Designing a minibinder against a Pirellulaceae core-binding (CB) domain-containing protein

Target sequence: MPTSLESLVTKYLRSGNPAQRTREEYLTTLRKWSRWDGAVPLEELGRKEIREFLDWVHEDAATRQGTNPGRTANKIRSHLRAALSWA

Starting binder sequence: SRERVQRVLDVIARRMREASAEPEPEAEYRALGMSEGSRFRAKRVVAGPGDPEARERLRRAIRRKLERLGAPDPEAVADDIMREVVEVAAQ

All structures and outcomes described here are computational predictions rather than experimental measurements.

1. Ala13Glu changes a residue in the binder's helix 1 that makes no lasting contact with the target. Computed binding stays about level. The glutamate finds no partner either, which probably explains why the added charge matters so little. The starting design remains the running best.

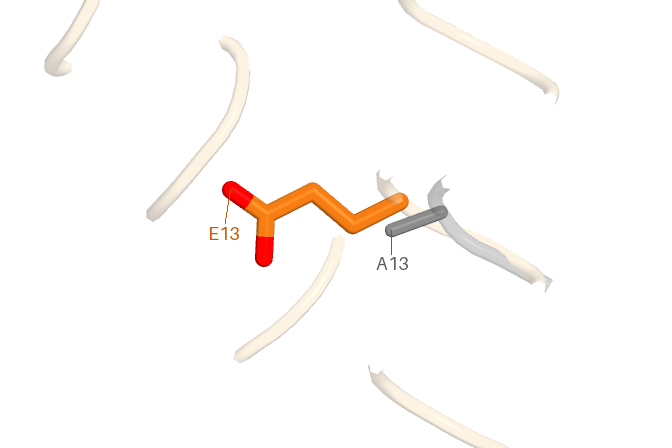
Ala13Glu, with no target residue near enough to draw; close-ups show old side chains in gray, new ones in orange and target residues in blue. Only one of the repeated predictions is pictured each time, with dashes for its possible hydrogen bonds; some don't hold up in repeat predictions, and the text doesn't count them.

2. Arg41Asp replaces a helix 3 arginine that rests against the target's Trp36 and Glu52 and forms salt bridges with its Asp37 and Glu52. Computed binding goes down sharply, and the variant has no reliable docked position. A short acid now replaces a long base between two target acids, so attraction has probably become repulsion. Arg41 stays.

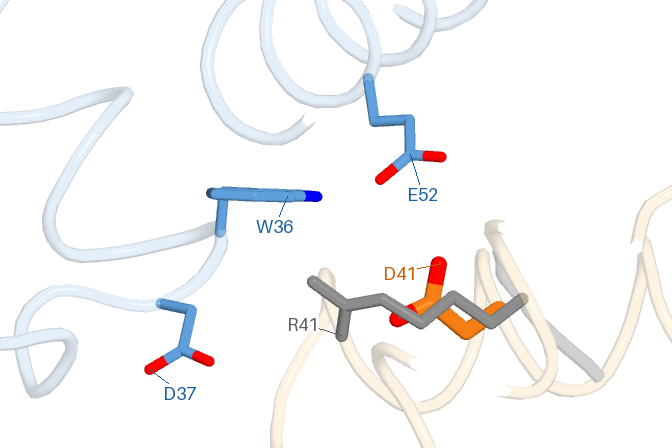
Arg41Asp with the target's Trp36, Asp37 and Glu52.

3. Glu28Leu/Glu36Pro alters two binder glutamates. Glu28, in helix 2, has no regular target contact, while Glu36, at the start of helix 3, lies against the target's Arg35 and Trp56 and pairs with the Arg35 charge. Computed binding goes up, giving a new running best. Pro36 keeps both packing partners without the salt bridge, and Leu28 remains out of contact. The binder's Arg60 gains a salt bridge to the target's Glu44, while the binder's Glu67 no longer crowds that like charge. Proline often suits a helix's first turn and may steady this one, though the two edits cannot be judged separately.

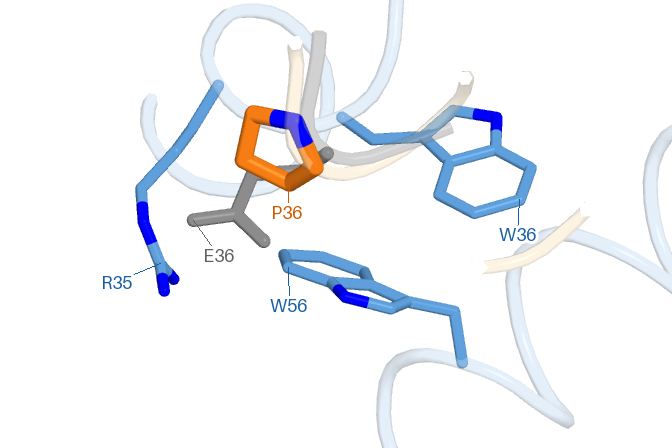
Glu36Pro with the target's Arg35, Trp36 and Trp56.

4. Arg64Leu changes a helix 4 residue that bridges to the target's Asp37 and Glu44 and leans on its Val40. Up goes computed binding, and the edit is carried forward. Leu64 gives up both salt bridges and sits against the target's Val40 and Pro41, while the binder's Arg60 adds a hydrogen bond to the backbone of target Glu44 and packing against Glu49. Covering this nonpolar loop patch seems to be worth more than the lost charge pairs.

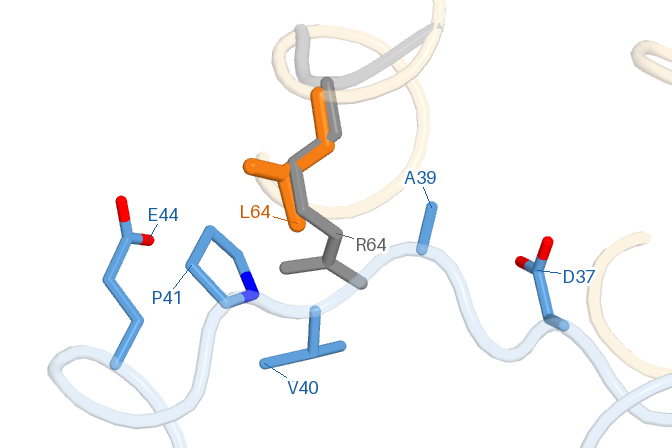
Arg64Leu with the target's Asp37, Val40, Pro41 and Glu44.

5. Pro36Ile/Arg41Lys edits two helix 3 residues. The proline touches the target's Arg35 and Trp56, and the arginine engages its Trp36, Asp37 and Glu52. Computed binding goes far down, with no dependable placement of the binder, so neither edit is kept. Lysine retains the charge but lacks arginine's flat group of hydrogen-bond donors, and isoleucine lacks proline's backbone constraint. Either difference could be responsible.

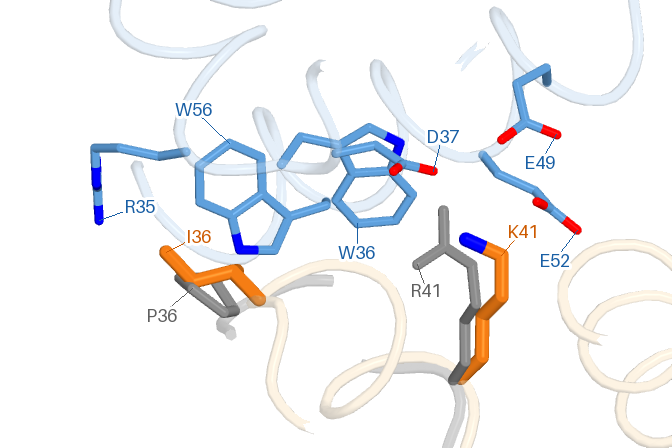
Pro36Ile/Arg41Lys with the target's Arg35, Trp36, Asp37, Glu52 and Trp56.

6. Lys43Thr/Arg60His/Lys65His replaces three basic binder residues. Lys43 pairs with the target's Glu59, Arg60 with its Glu44 and Glu49, and Lys65 with its Asp37. The result is a large drop in computed binding, and the running best stands. Thr43 loses contact, His60 makes only a hydrogen bond to target Glu44, and His65 just grazes target Asp37. These shorter, largely neutral side chains probably complement the acidic surface poorly.

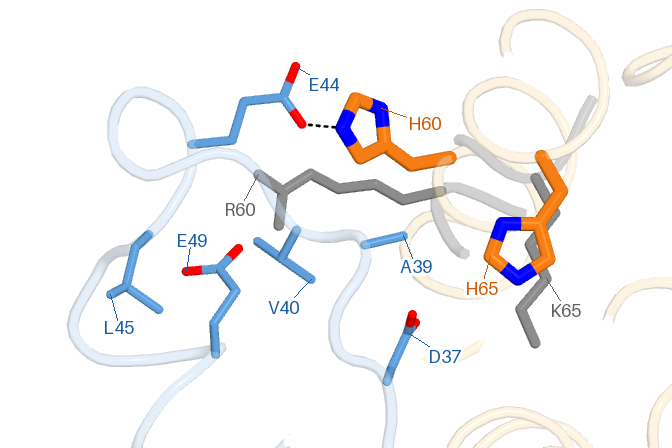
Arg60His and Lys65His with the target's Asp37, Glu44 and Glu49.

7. Phe40Arg/Arg44Asn/Leu64Tyr spans helices 3 and 4. The binder's Phe40 lies against target Trp36, Glu52, Asp55, Trp56 and Glu59, its Arg44 bridges to Glu59, and its Leu64 covers Val40 and Pro41. Computed binding goes up, and all three edits enter the running best. Arg40 rests on target Trp36 and Glu52, Asn44 hydrogen-bonds to Glu52, and Tyr64 extends its coverage to Ala39. The binder's Ser35 gains a hydrogen bond to target Asp37, its Pro36 trades target Arg35 for Trp36, and its Arg41 loses the Trp36 packing and Asp37 salt bridge. The binder appears to settle into a different fit, for which no single edit can take credit.

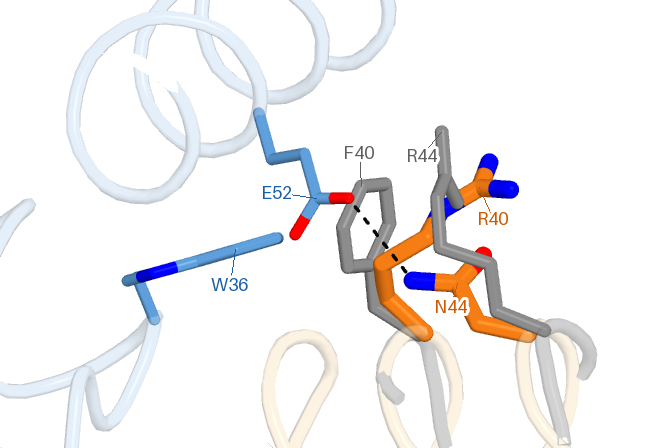
Phe40Arg and Arg44Asn with the target's Trp36 and Glu52, the old binder laid onto the new pose.

8. Gly37Ala/Glu53Gly changes the helix 3 glycine whose backbone hydrogen-bonds to that of target Trp36, and a helix 4 glutamate paired with target Lys48. Computed binding goes down steeply, and both edits are dropped. Ala37 keeps the backbone bond and touches the tryptophan, but Gly53 makes no contact, and the binder's Ser38 and Arg41 lose their hydrogen bonds to target Asp37. The added methyl may push the helix off the target loop, while glycine removes a salt bridge and may loosen helix 4.

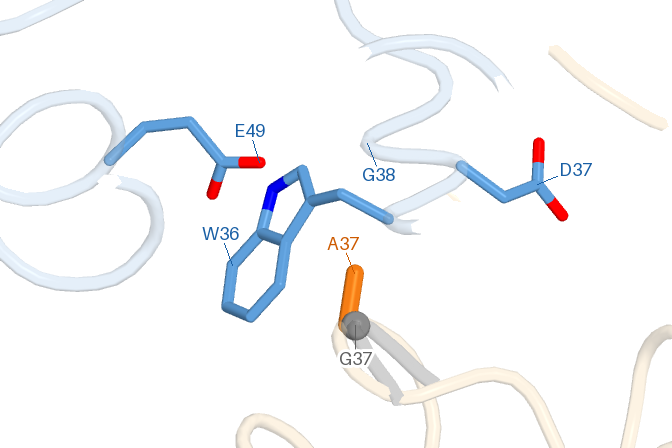
Gly37Ala with the target's Trp36, Asp37 and Gly38.

9. In Arg40His/Arg41Glu/Ala61Ile, the binder's original Arg40 packs against target Trp36 and Glu52, Arg41 hydrogen-bonds to the backbone of Asp37 and Gly38, and Ala61 brushes Ala39. Computed binding falls heavily, and no trustworthy complex emerges. Glutamate cannot donate those hydrogen bonds, and the loss echoes Arg41Asp, although the other edits may contribute. The running best is unchanged.

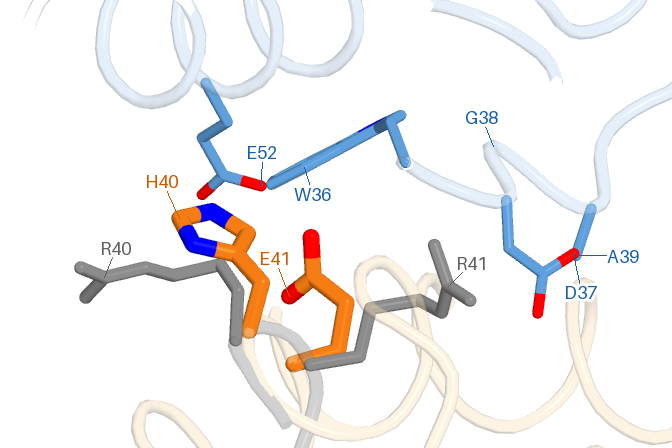
Arg40His and Arg41Glu with the target's Trp36, Asp37, Gly38 and Glu52, the variant laid onto the earlier design's pose.

10. Arg57Gly/Arg63Gln/Lys65Arg lies entirely in helix 4. The binder's Arg57 touches target Lys48 and bridges to Glu49 and Glu52, Arg63 pairs with Glu44, and Lys65 meets Asp37 and Ala39. Computed binding goes down by a wide margin, so the variant is set aside. Arg65 preserves the lysine's contacts, but Gly57 and Gln63 have none, and the binder's Glu53 loses its salt bridge to target Lys48. The missing charge pairs are the likeliest cause.

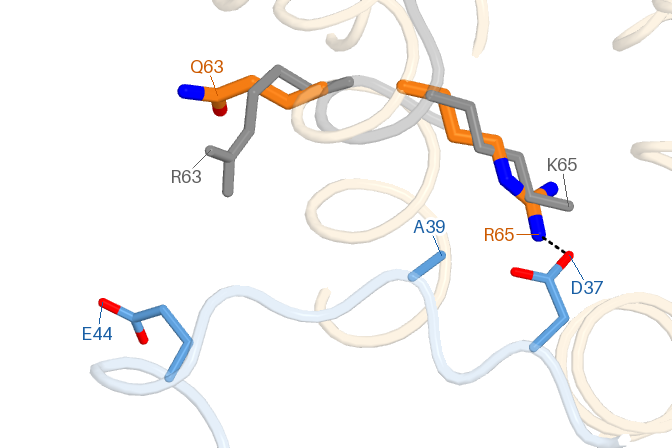
Lys65Arg and Arg63Gln with the target's Asp37, Ala39 and Glu44.

11. Pro36Asn replaces the binder proline that now sits against the target's Trp36 and Trp56. This single edit sends computed binding far down and leaves the docking uncertain. Asparagine probably offers the tryptophans a poorer surface and leaves the helix start more flexible. Polarity alone is not the explanation, since the starting design docks with glutamate here. Pro36 is retained.

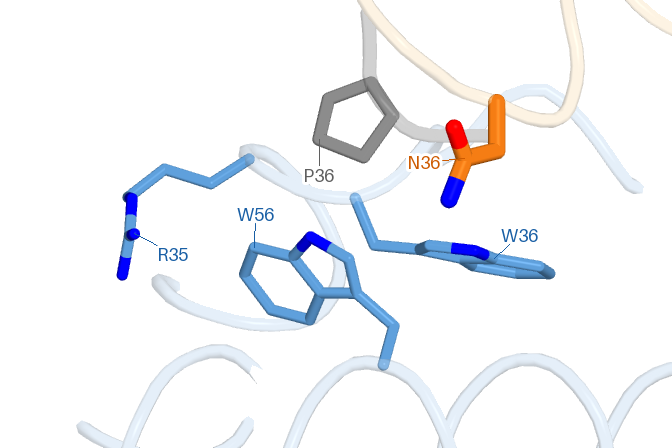
Pro36Asn with the target's Arg35, Trp36 and Trp56.

12. Arg40Ile/Glu53Asp changes the binder arginine lying on target Trp36 and Glu52, and the glutamate that both packs and pairs with target Lys48. Computed binding goes down, plainly but not drastically, and the running best holds. Ile40 touches only the tryptophan, and Asp53 keeps the salt bridge without the packing. Both side chains are shorter, so lost reach is a plausible reason.

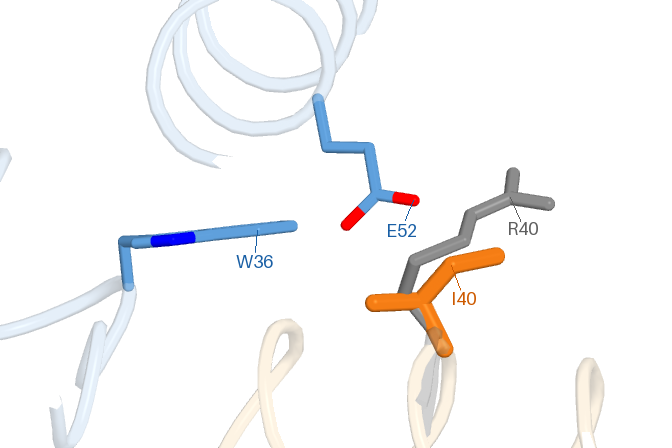
Arg40Ile with the target's Trp36 and Glu52.

13. Arg40Phe/Arg60Glu restores the starting residue where the binder meets target Trp36 and Glu52, and reverses a charge resting against target Glu44. A steep fall in computed binding follows, with no convincing pose, and the variant is discarded. Earlier designs dock with Phe40, so repulsion between the new Glu60 and target Glu44 is the stronger suspect, though phenylalanine may also suit the shifted interface less well.

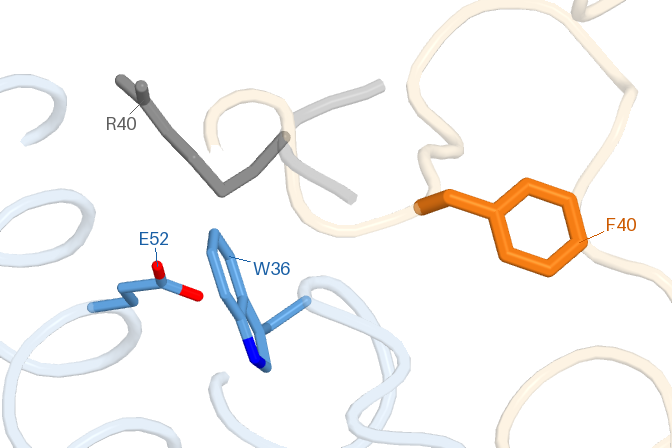
Arg40Phe with the target's Trp36 and Glu52, the variant laid onto the earlier design's pose.

14. Ser35Val/Arg40Lys/Arg41His edits the binder's loop serine, which hydrogen-bonds to target Asp37, and the arginines contacting target Trp36 and Glu52 and the Asp37–Gly38 backbone. Computed binding goes down greatly, and the binder's position becomes unreliable. Valine has no hydroxyl, lysine has less flat surface, and histidine has less reach, so several contacts may fail together. None is carried forward.

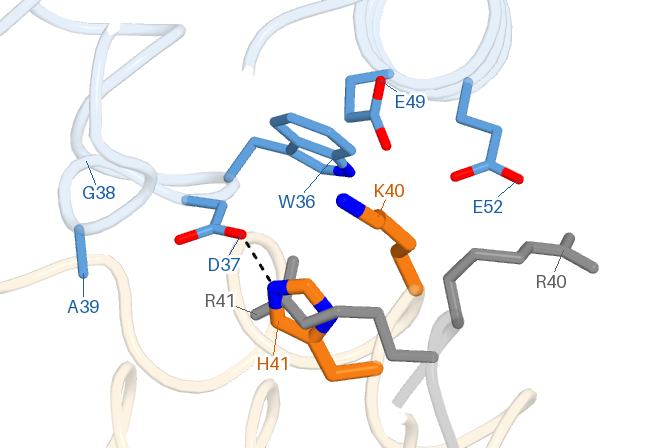
Arg40Lys and Arg41His with the target's Trp36, Asp37, Gly38 and Glu52.

15. Ser38Lys/Tyr64His replaces a helix 3 serine hydrogen-bonded to target Asp37 and the tyrosine covering target Ala39, Val40 and Pro41. Computed binding drops sharply, leaving the running best in place. Lys38 forms a salt bridge with target Asp37, and His64 hydrogen-bonds to the Ala39 backbone while still touching Ala39 and Pro41. However, the packing on target Val40 disappears, as does the bond from binder Arg41 to target Gly38. The new polar contacts apparently do not make up for these losses.

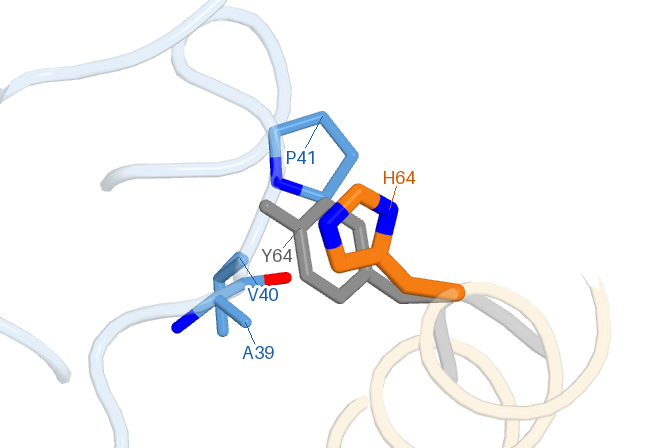
Tyr64His with the target's Ala39, Val40 and Pro41.

16. Gly37Asn/Glu53Met/Ala61Phe alters the binder residues that meet the target's Trp36 backbone, pair with its Lys48 and lightly touch its Ala39, respectively. Computed binding goes a long way down, no credible pose is found, and the edits are dropped. Larger side chains at positions 37 and 61 may crowd the target loop, and methionine cannot form the salt bridge, but these effects cannot be separated.

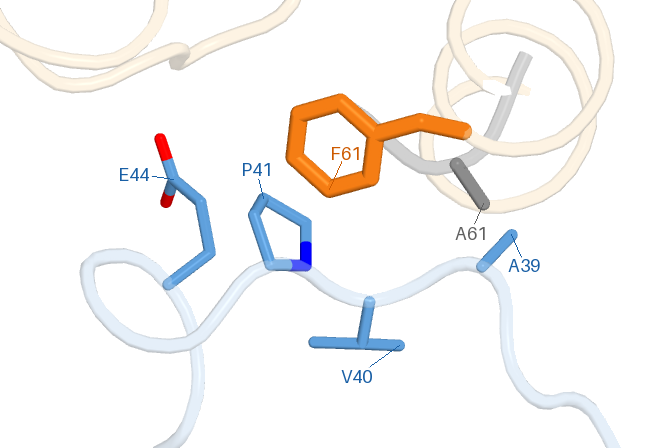
Ala61Phe with the target's Ala39, Val40, Pro41 and Glu44.

The best design overall is variant 7, which differs from the start by Glu28Leu/Glu36Pro/Phe40Arg/Arg44Asn/Arg64Tyr. Its computed binding is far above the starting design's, and its interface is predicted with confidence.

Final binder sequence: SRERVQRVLDVIARRMREASAEPEPEALYRALGMSPGSRRRAKNVVAGPGDPEARERLRRAIRYKLERLGAPDPEAVADDIMREVVEVAAQ

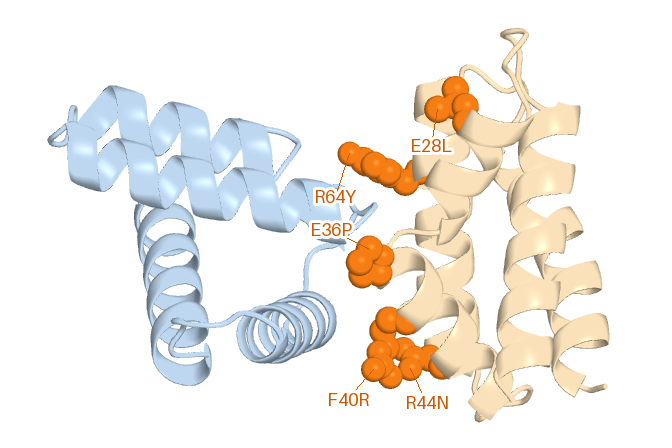
The whole final complex, with the target in pale blue, the binder in pale orange and side chains that differ from the start as orange spheres.

The predictions favor a binder whose helix 3 fits closely against the target's tryptophans and adjoining loop. That means proline at binder position 36 against target Trp36 and Trp56, glycine at 37 for the backbone hydrogen bond, and serines at 35 and 38 for target Asp37. Arginine at 41 bonds to the loop backbone, while arginine at 40 and asparagine at 44 meet target Glu52.

Along helix 4, the predictions favor long, charged side chains: Arg57, Arg60, Arg63 and Lys65 facing the target's Glu49, Glu52, Glu44 and Asp37, and Glu53 facing its Lys48. Binder position 64 instead calls for nonpolar surface, leucine or tyrosine, over target Val40 and Pro41.

The clearest things to avoid, each shown by a single edit, are aspartate at binder position 41 and asparagine at 36. Combined edits also suggest, less firmly, avoiding an acid at 60, histidine at 64, added bulk at 37 or 61, and shortened or neutralized charged residues along helix 4.